A binder for the cyclophilin-like domain-containing protein from the TACK group faces a site of mixed chemistry. Aromatic and aliphatic side chains, exposed largely on β-strands, lie among arginines and lysines, so a partner must cover nonpolar surface while accommodating the charges around it. All structures and binding effects described here were computed, and none was measured experimentally.

Target sequence: MNEYLWEEYILEIYGVGSLIIGFNRAEAFSLLNEIERLEYIDTYIIRRGDYVEIPLKIKKGGIGRPGVFERGDLLYNIPLNNLTIPLKKMEVAEASYSLVGKVIEGIEYLDRLGRVTKAVLKKRIK

Starting binder sequence: GVRRLEREVRRAIREGQGADNVPEIAGDLHDALEDARQRTTDPDEIALIEELDQAVVQYLLSQL

Modelled complex:
């Protein structure tokens, strides 16, 4: 992964494992300004069938788009203020999502989740 | 109906403060709201279900 183009974060999932996710700096600039003030975000992963939601406590606007999103895309749900990760191809007619990055490693851990699982989002330190 | 579900969801959130099984409570509430969503096409009921779903998300965040 070209570190210059991505901001890498760890999504730690209690009792399951950890993912590496990458925010695209060009696409996620405004979102990263809000997230980088926090080194550590306690949250949950909510399973919605074929995608998961990770609620955030920040409010950030943006421009969504309709379209087709793929498994492992990292989306920001603008109206609901969460990160969304599709587990399979997801076609969206509404302009609710901004594509802000991708899952770099560990997407398969999301396949194991029950309905609600505790998690921590933190910046990856090398 | 959906109004009865609203009362049940809000009661469960109130009674679930500090619970040991917060994820299970929230999961059961999400399941109930999804079931209700599948049974209605009324825009006002859909809006209330979406509001209640967000209340469950806020309950989860409040227990962190």

In the starting model, the binder's second helix placed Pro23 against target Val116, and Asp28 and Asp31 in salt bridges with target Arg115. Its third helix and tail met the target's Tyr44, Ile46, Pro55 and neighboring residues. Each trial was compared with the parent sequence, meaning the best design up to that point. Substitutions always refer to the binder.

## Trial 1: position 23

Changing proline 23 to glutamate was predicted to be beneficial. Proline had touched only target Val116, whereas glutamate also reached Tyr44, and it may have suited the second helix better. Binder His30 and Leu60 gained backbone hydrogen bonds to target Arg115 and Tyr44, respectively, while Gly27 and Asp28 lost their bonds to Arg115. This variant became the parent sequence.

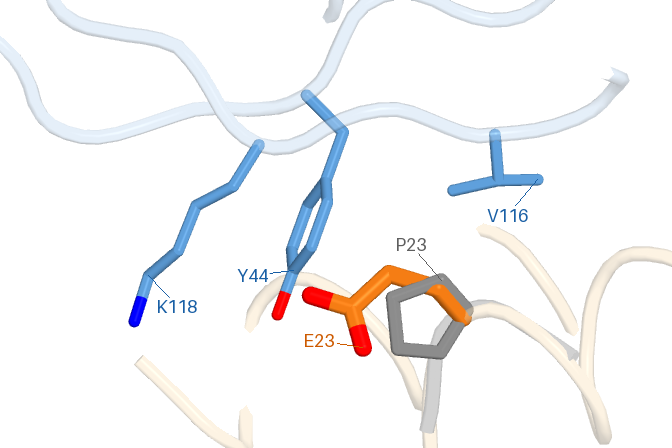
Proline 23 to glutamate beside target Tyr44, Val116 and Lys118, with the old side chain gray, the new one orange and target residues blue. The close-ups each come from a single predicted structure, whose polar contacts are dashed; the discussion ignores those that don't recur across predictions.

## Trial 2: positions 31, 34 and 53

Together, aspartate 31 to serine, glutamate 34 to leucine and aspartate 53 to glutamate ranked far worse. Ser31 replaced a salt bridge to target Arg115 with a hydrogen bond, Leu34 lost a marginal contact there, and both newly gained backbone bonds disappeared. Since position 53 kept its salt bridge to target Arg48, removing negative charge near Arg115 was the likelier cause.

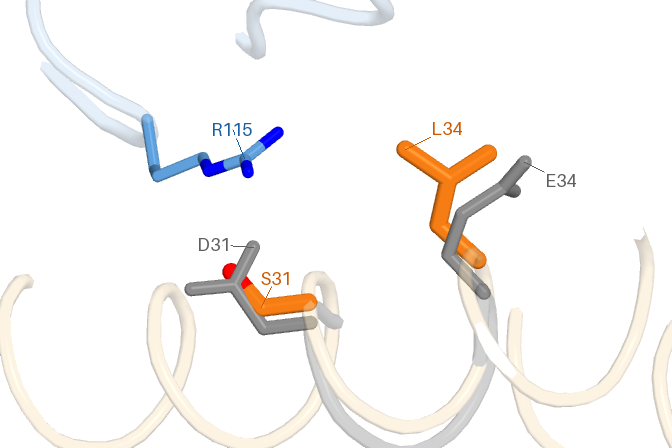
Aspartate 31 to serine and glutamate 34 to leucine, with target Arg115.

## Trial 3: positions 30, 53 and 61

Predicted binding was weaker with histidine 30 to threonine, aspartate 53 to tyrosine and leucine 61 to threonine. Thr30 lost contact with target Arg115, and Thr61 with target Lys57. Tyr53 traded its salt bridge for packing against target Ile46 and Arg48 and a hydrogen bond to target Glu53. Binder Glu50 took over the bridge to Arg48, but these gains apparently did not offset the losses.

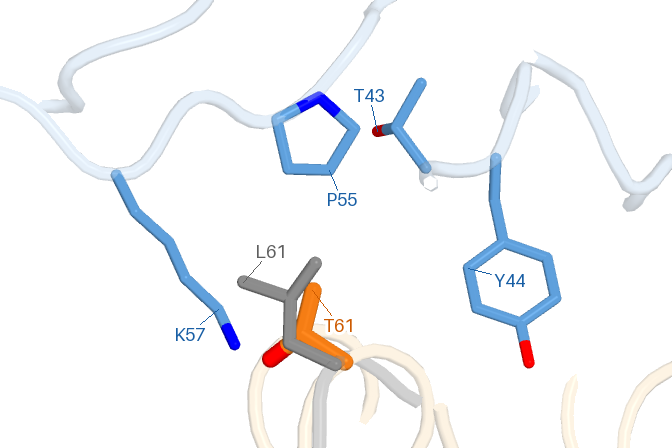
Leucine 61 to threonine, with target Thr43, Tyr44, Pro55 and Lys57.

## Trial 4: positions 30, 37 and 38

Histidine 30 to phenylalanine, arginine 37 to histidine and glutamine 38 to asparagine were predicted to stabilize the complex greatly. Phe30 retained histidine's contacts with target Arg115 and extended to Ile46, Arg48 and Val116, although binder Leu60 lost its backbone bond. A nonpolar ring suits such aliphatic side chains and arginine stems. Positions 37 and 38 made no lasting target contact before or after, so Phe30 was the probable, though not isolated, source of the gain. All three substitutions entered the parent sequence.

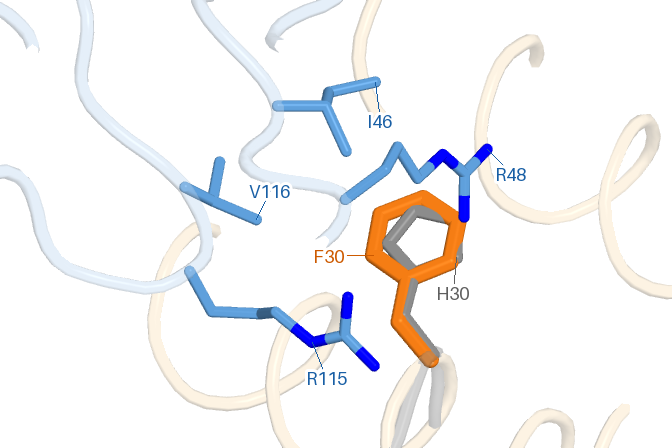
Histidine 30 to phenylalanine, with target Ile46, Arg48, Arg115 and Val116.

## Trial 5: position 23

Glutamate 23 to tyrosine was expected to hurt binding. The ring kept target Tyr44 and reached Lys118 but left Val116, while binder Leu60 regained its backbone bond. Contact with Val116 may have mattered more than either gain.

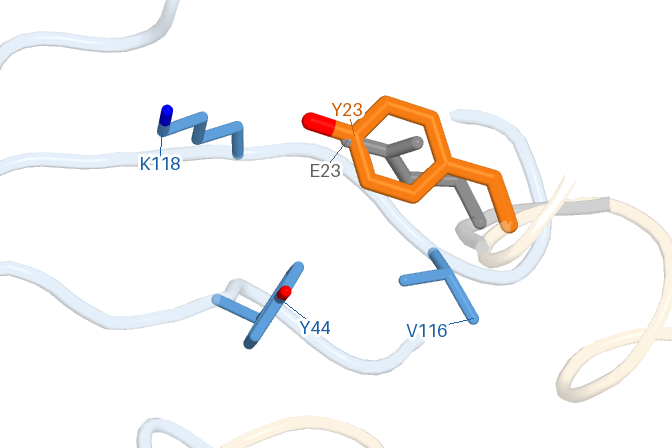
Glutamate 23 to tyrosine, with target Tyr44, Val116 and Lys118.

## Trial 6: position 60

Leucine 60 to tryptophan was predicted to be strongly deleterious. Leucine, on the third helix, had nestled among target Tyr44, Ile46 and Val116. The variant could not be placed reliably on the target, which suggested that the indole was too bulky for this space.

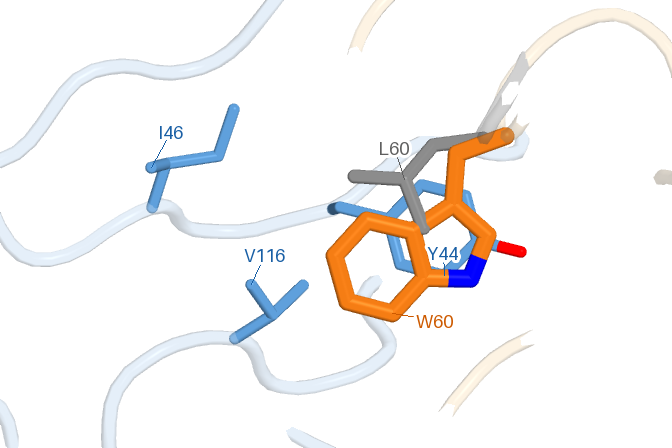
Leucine 60 to tryptophan, with target Tyr44, Ile46 and Val116.

## Trial 7: positions 30, 57 and 64

A variant combining phenylalanine 30 to alanine, valine 57 to isoleucine and leucine 64 to isoleucine ranked far worse. Ala30 held target Arg115 but could not reach Ile46, Arg48 or Val116. Ile57 picked up target Ile46, while the terminal Ile64 lost Thr43. Removal of the ring was plausibly the main cost.

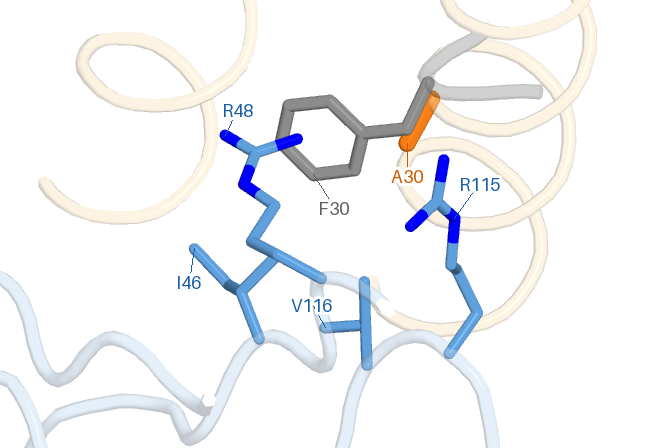
Phenylalanine 30 to alanine, with target Ile46, Arg48, Arg115 and Val116.

## Trial 8: positions 23, 27 and 60

Glutamate 23 to aspartate, glycine 27 to isoleucine and leucine 60 to alanine made predicted binding much weaker. Asp23 only grazed target Tyr44 and Val116, and Ala60 kept Tyr44 alone. Ile27 settled against target Arg115 and Val116, but binder Phe30 lost Arg48. An underfilled space at position 60 may have contributed.

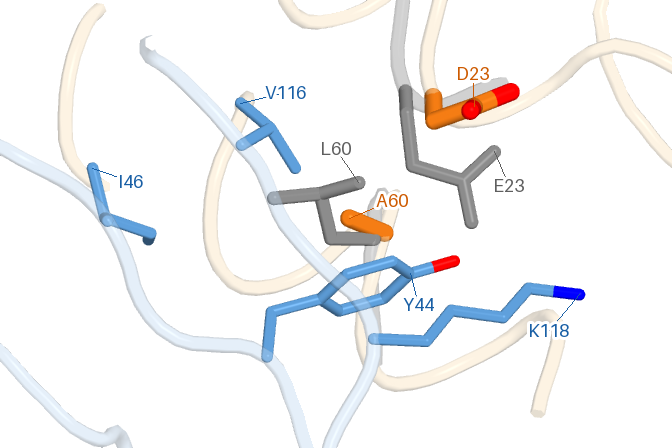
Leucine 60 to alanine and glutamate 23 to aspartate, with target Tyr44, Ile46, Val116 and Lys118.

## Trial 9: positions 30, 61 and 64

Phenylalanine 30 to glutamate, leucine 61 to threonine and leucine 64 to valine were predicted to destabilize the complex severely. Glu30 formed a salt bridge with target Arg48 but gave up Ile46 and Val116. Thr61 and Val64 kept their neighbors, and Thr61 added a backbone hydrogen bond to target Lys57. Polar gains seemed a poor exchange for nonpolar coverage.

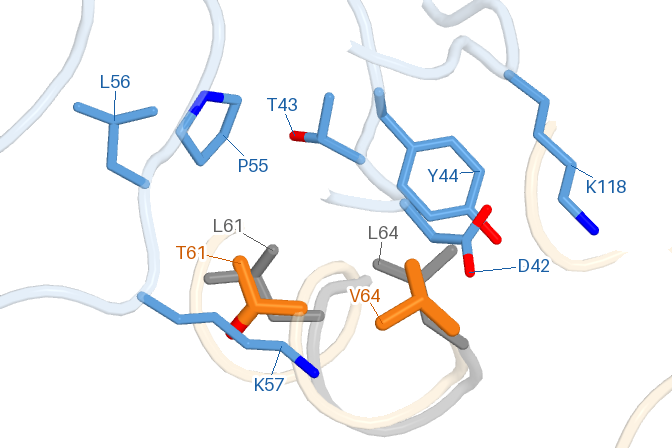
Leucine 64 to valine and leucine 61 to threonine, with target residues including Asp42, Tyr44, Pro55 and Lys57.

## Trial 10: positions 54, 57 and 60

The combination of glutamine 54 to threonine, valine 57 to methionine and leucine 60 to methionine ranked worse. Thr54 withdrew from target Leu80, and binder Phe30 lost its backbone bond to Arg115. Yet Met57 added target Ile46, and Met60 kept leucine's partners while gaining a backbone bond to Tyr44. The contacts did not clearly explain the decline.

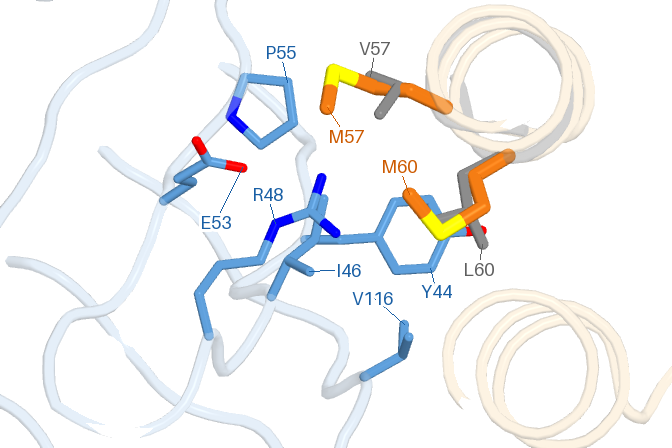
Leucine 60 to methionine and valine 57 to methionine, with target residues including Tyr44, Ile46, Pro55 and Val116.

## Trial 11: position 23

Glutamate 23 to serine was predicted to be neutral, and the parent sequence was retained. Serine lost target Tyr44 but kept Val116, so neither the charge nor the longer reach appeared essential. Because proline also touched Val116, the gain in trial 1 may have come mainly from removing its backbone constraint.

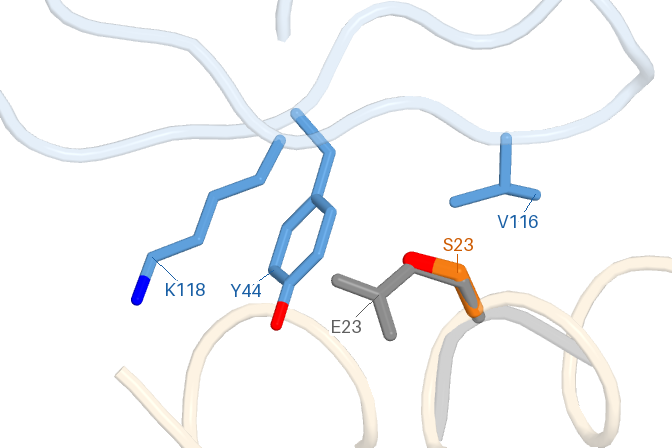
Glutamate 23 to serine, with target Tyr44, Val116 and Lys118.

## Trial 12: positions 31, 54 and 60

Aspartate 31 to glycine, glutamine 54 to asparagine and leucine 60 to phenylalanine were expected to hurt binding badly. No dependable binding arrangement emerged, so new contacts could not be assigned. Glycine removed the carboxylate that had paired with target Arg115 and tends to loosen helices, while phenylalanine may have crowded leucine's site.

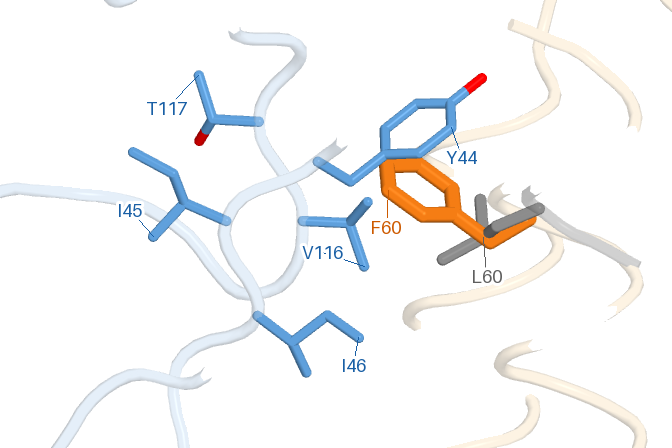
Leucine 60 to phenylalanine, laid onto the earlier design's pose, with target residues including Tyr44, Ile46 and Val116.

## Trial 13: positions 34, 57 and 64

With glutamate 34 to tryptophan, valine 57 to glutamate and leucine 64 to isoleucine, predicted binding was far weaker. In the parent sequence Glu34 now formed a salt bridge with target Arg115, which tryptophan merely brushed. Glu57 stayed against target Pro55 but approached the like charge of target Glu53. Contacts with target Thr43 and Leu80 also lapsed, though the electrostatic changes seemed the likelier explanation.

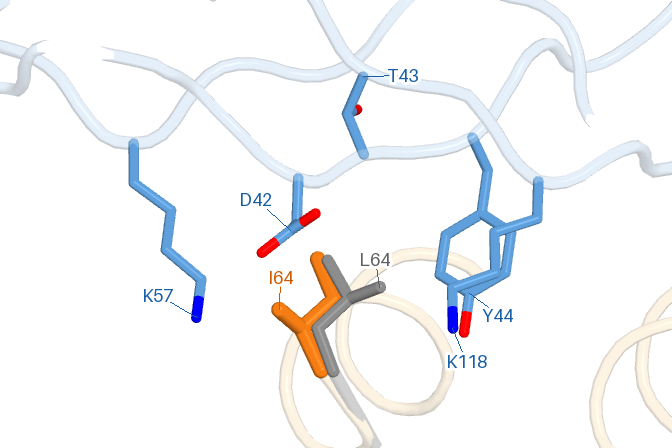
Leucine 64 to isoleucine, with target Asp42, Thr43, Tyr44, Lys57 and Lys118.

## Trial 14: positions 8, 39 and 54

Glutamate 8 to aspartate, arginine 39 to glutamine and glutamine 54 to threonine left the ranking about the same and were not adopted. Positions 8 and 39 had no persistent target contact in either form. Thr54 scarcely reached target Leu80, suggesting that this contact contributed little.

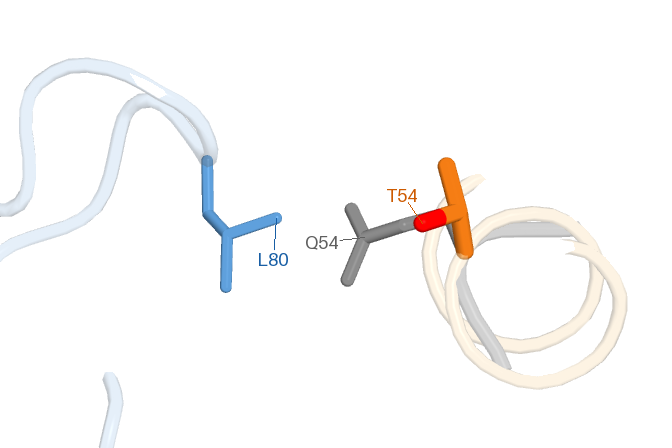
Glutamine 54 to threonine, with target Leu80.

## Trial 15: position 64

Leucine 64 to threonine had little predicted effect and was not carried forward. Threonine kept target Asp42 and Tyr44, lost Thr43 and hydrogen-bonded to Lys57. The chain's end could apparently trade some packing for a polar interaction.

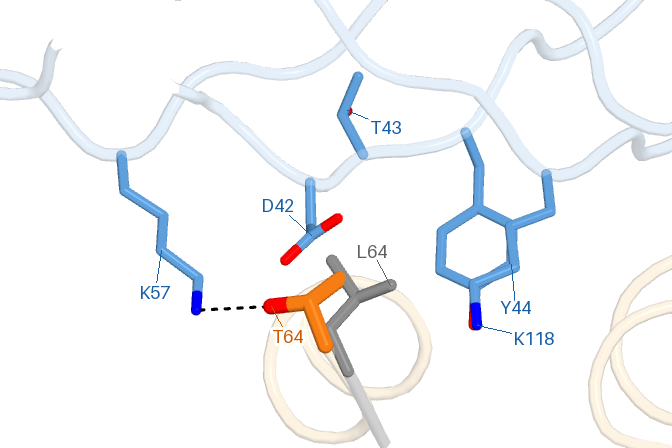
Leucine 64 to threonine, with target Asp42, Thr43, Tyr44, Lys57 and Lys118.

## Trial 16: position 54

Glutamine 54 to methionine was predicted to be neutral, so glutamine remained. Both side chains rested against target Leu80, and greater hydrophobicity brought no evident advantage.

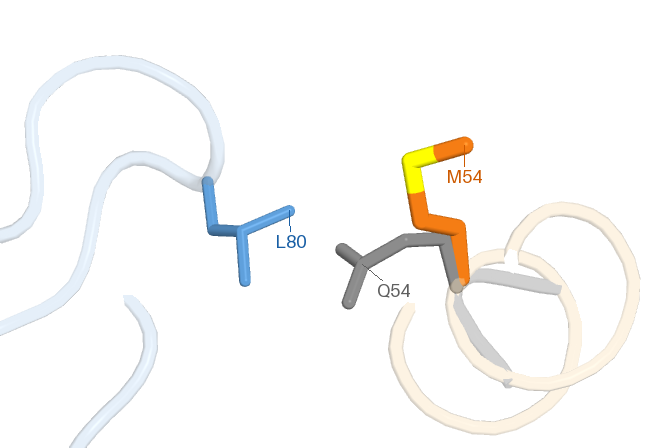
Glutamine 54 to methionine, with target Leu80.

## Trial 17: positions 15, 58 and 62

Predicted binding was essentially unchanged by glutamate 15 to aspartate, glutamine 58 to aspartate and serine 62 to alanine, and the parent sequence stood. None of these positions engaged the target consistently. Binder Gln54 lost target Leu80 without apparent cost.

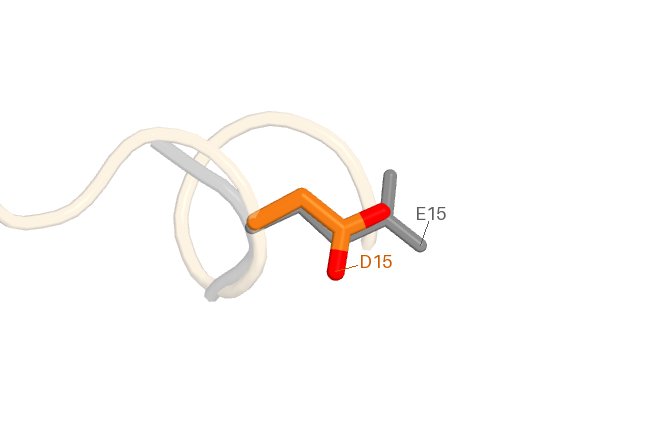
Glutamate 15 to aspartate, with no target residue close enough to be drawn.

## Trial 18: position 60

On its own, leucine 60 to phenylalanine ranked far worse. The ring kept target Tyr44 and Ile46 but exchanged Val116 for Pro55, suggesting that it could not sit where leucine had. This substitution alone might therefore have accounted for the decline in trial 12.

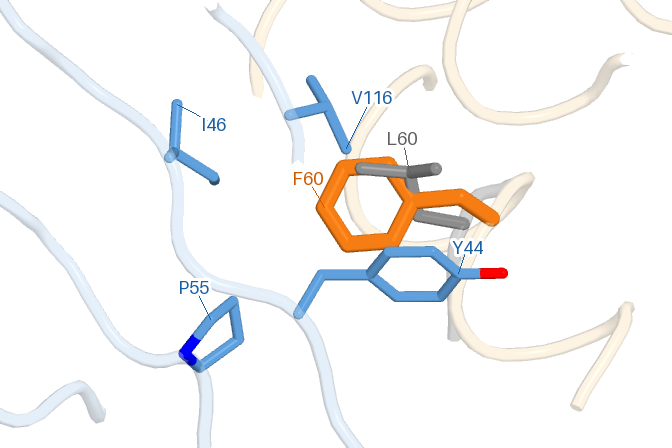
Leucine 60 to phenylalanine, with target Tyr44, Ile46, Pro55 and Val116.

## The resulting design

The best design was that of trial 4, carrying Glu23, Phe30, His37 and Asn38. It ranked far better than the starting binder, and its interface was predicted with confidence.

Final binder sequence: GVRRLEREVRRAIREGQGADNVEEIAGDLFDALEDAHNRTTDPDEIALIEELDQAVVQYLLSQL

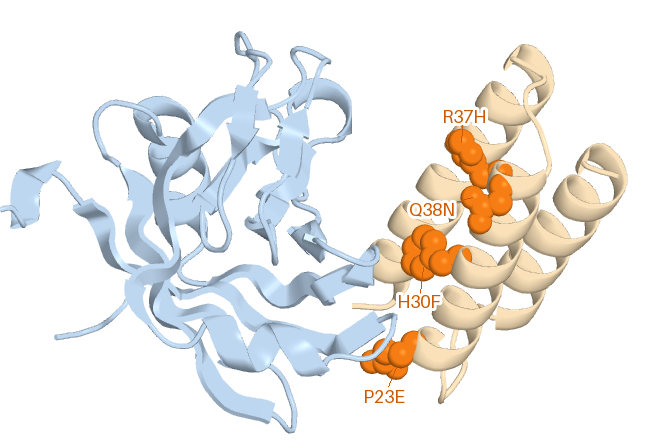
The whole final complex, with the target pale blue, the binder pale orange and side chains that differ from the start as orange spheres.

The predictions favored covering the target's Tyr44, Ile46 and Val116 with nonpolar side chains of the appropriate shape. Binder position 30 was best served by phenylalanine, and position 60 by leucine, where aromatic replacements were strongly disfavored. Variants that shortened either residue also fared poorly, although always alongside other substitutions. Binder Val57 and Leu61 extended this surface over target Pro55.

Around that core, the favored design paired Asp31 and Glu34 with target Arg115, and Asp53 with target Arg48. Position 23 accepted glutamate or serine, with proline and tyrosine less favorable, while position 54 tolerated variation and position 64 accepted threonine. The predictions argued against stripping the acids near Arg115, placing a carboxylate near target Glu53, or sacrificing the ring at position 30 for a salt bridge.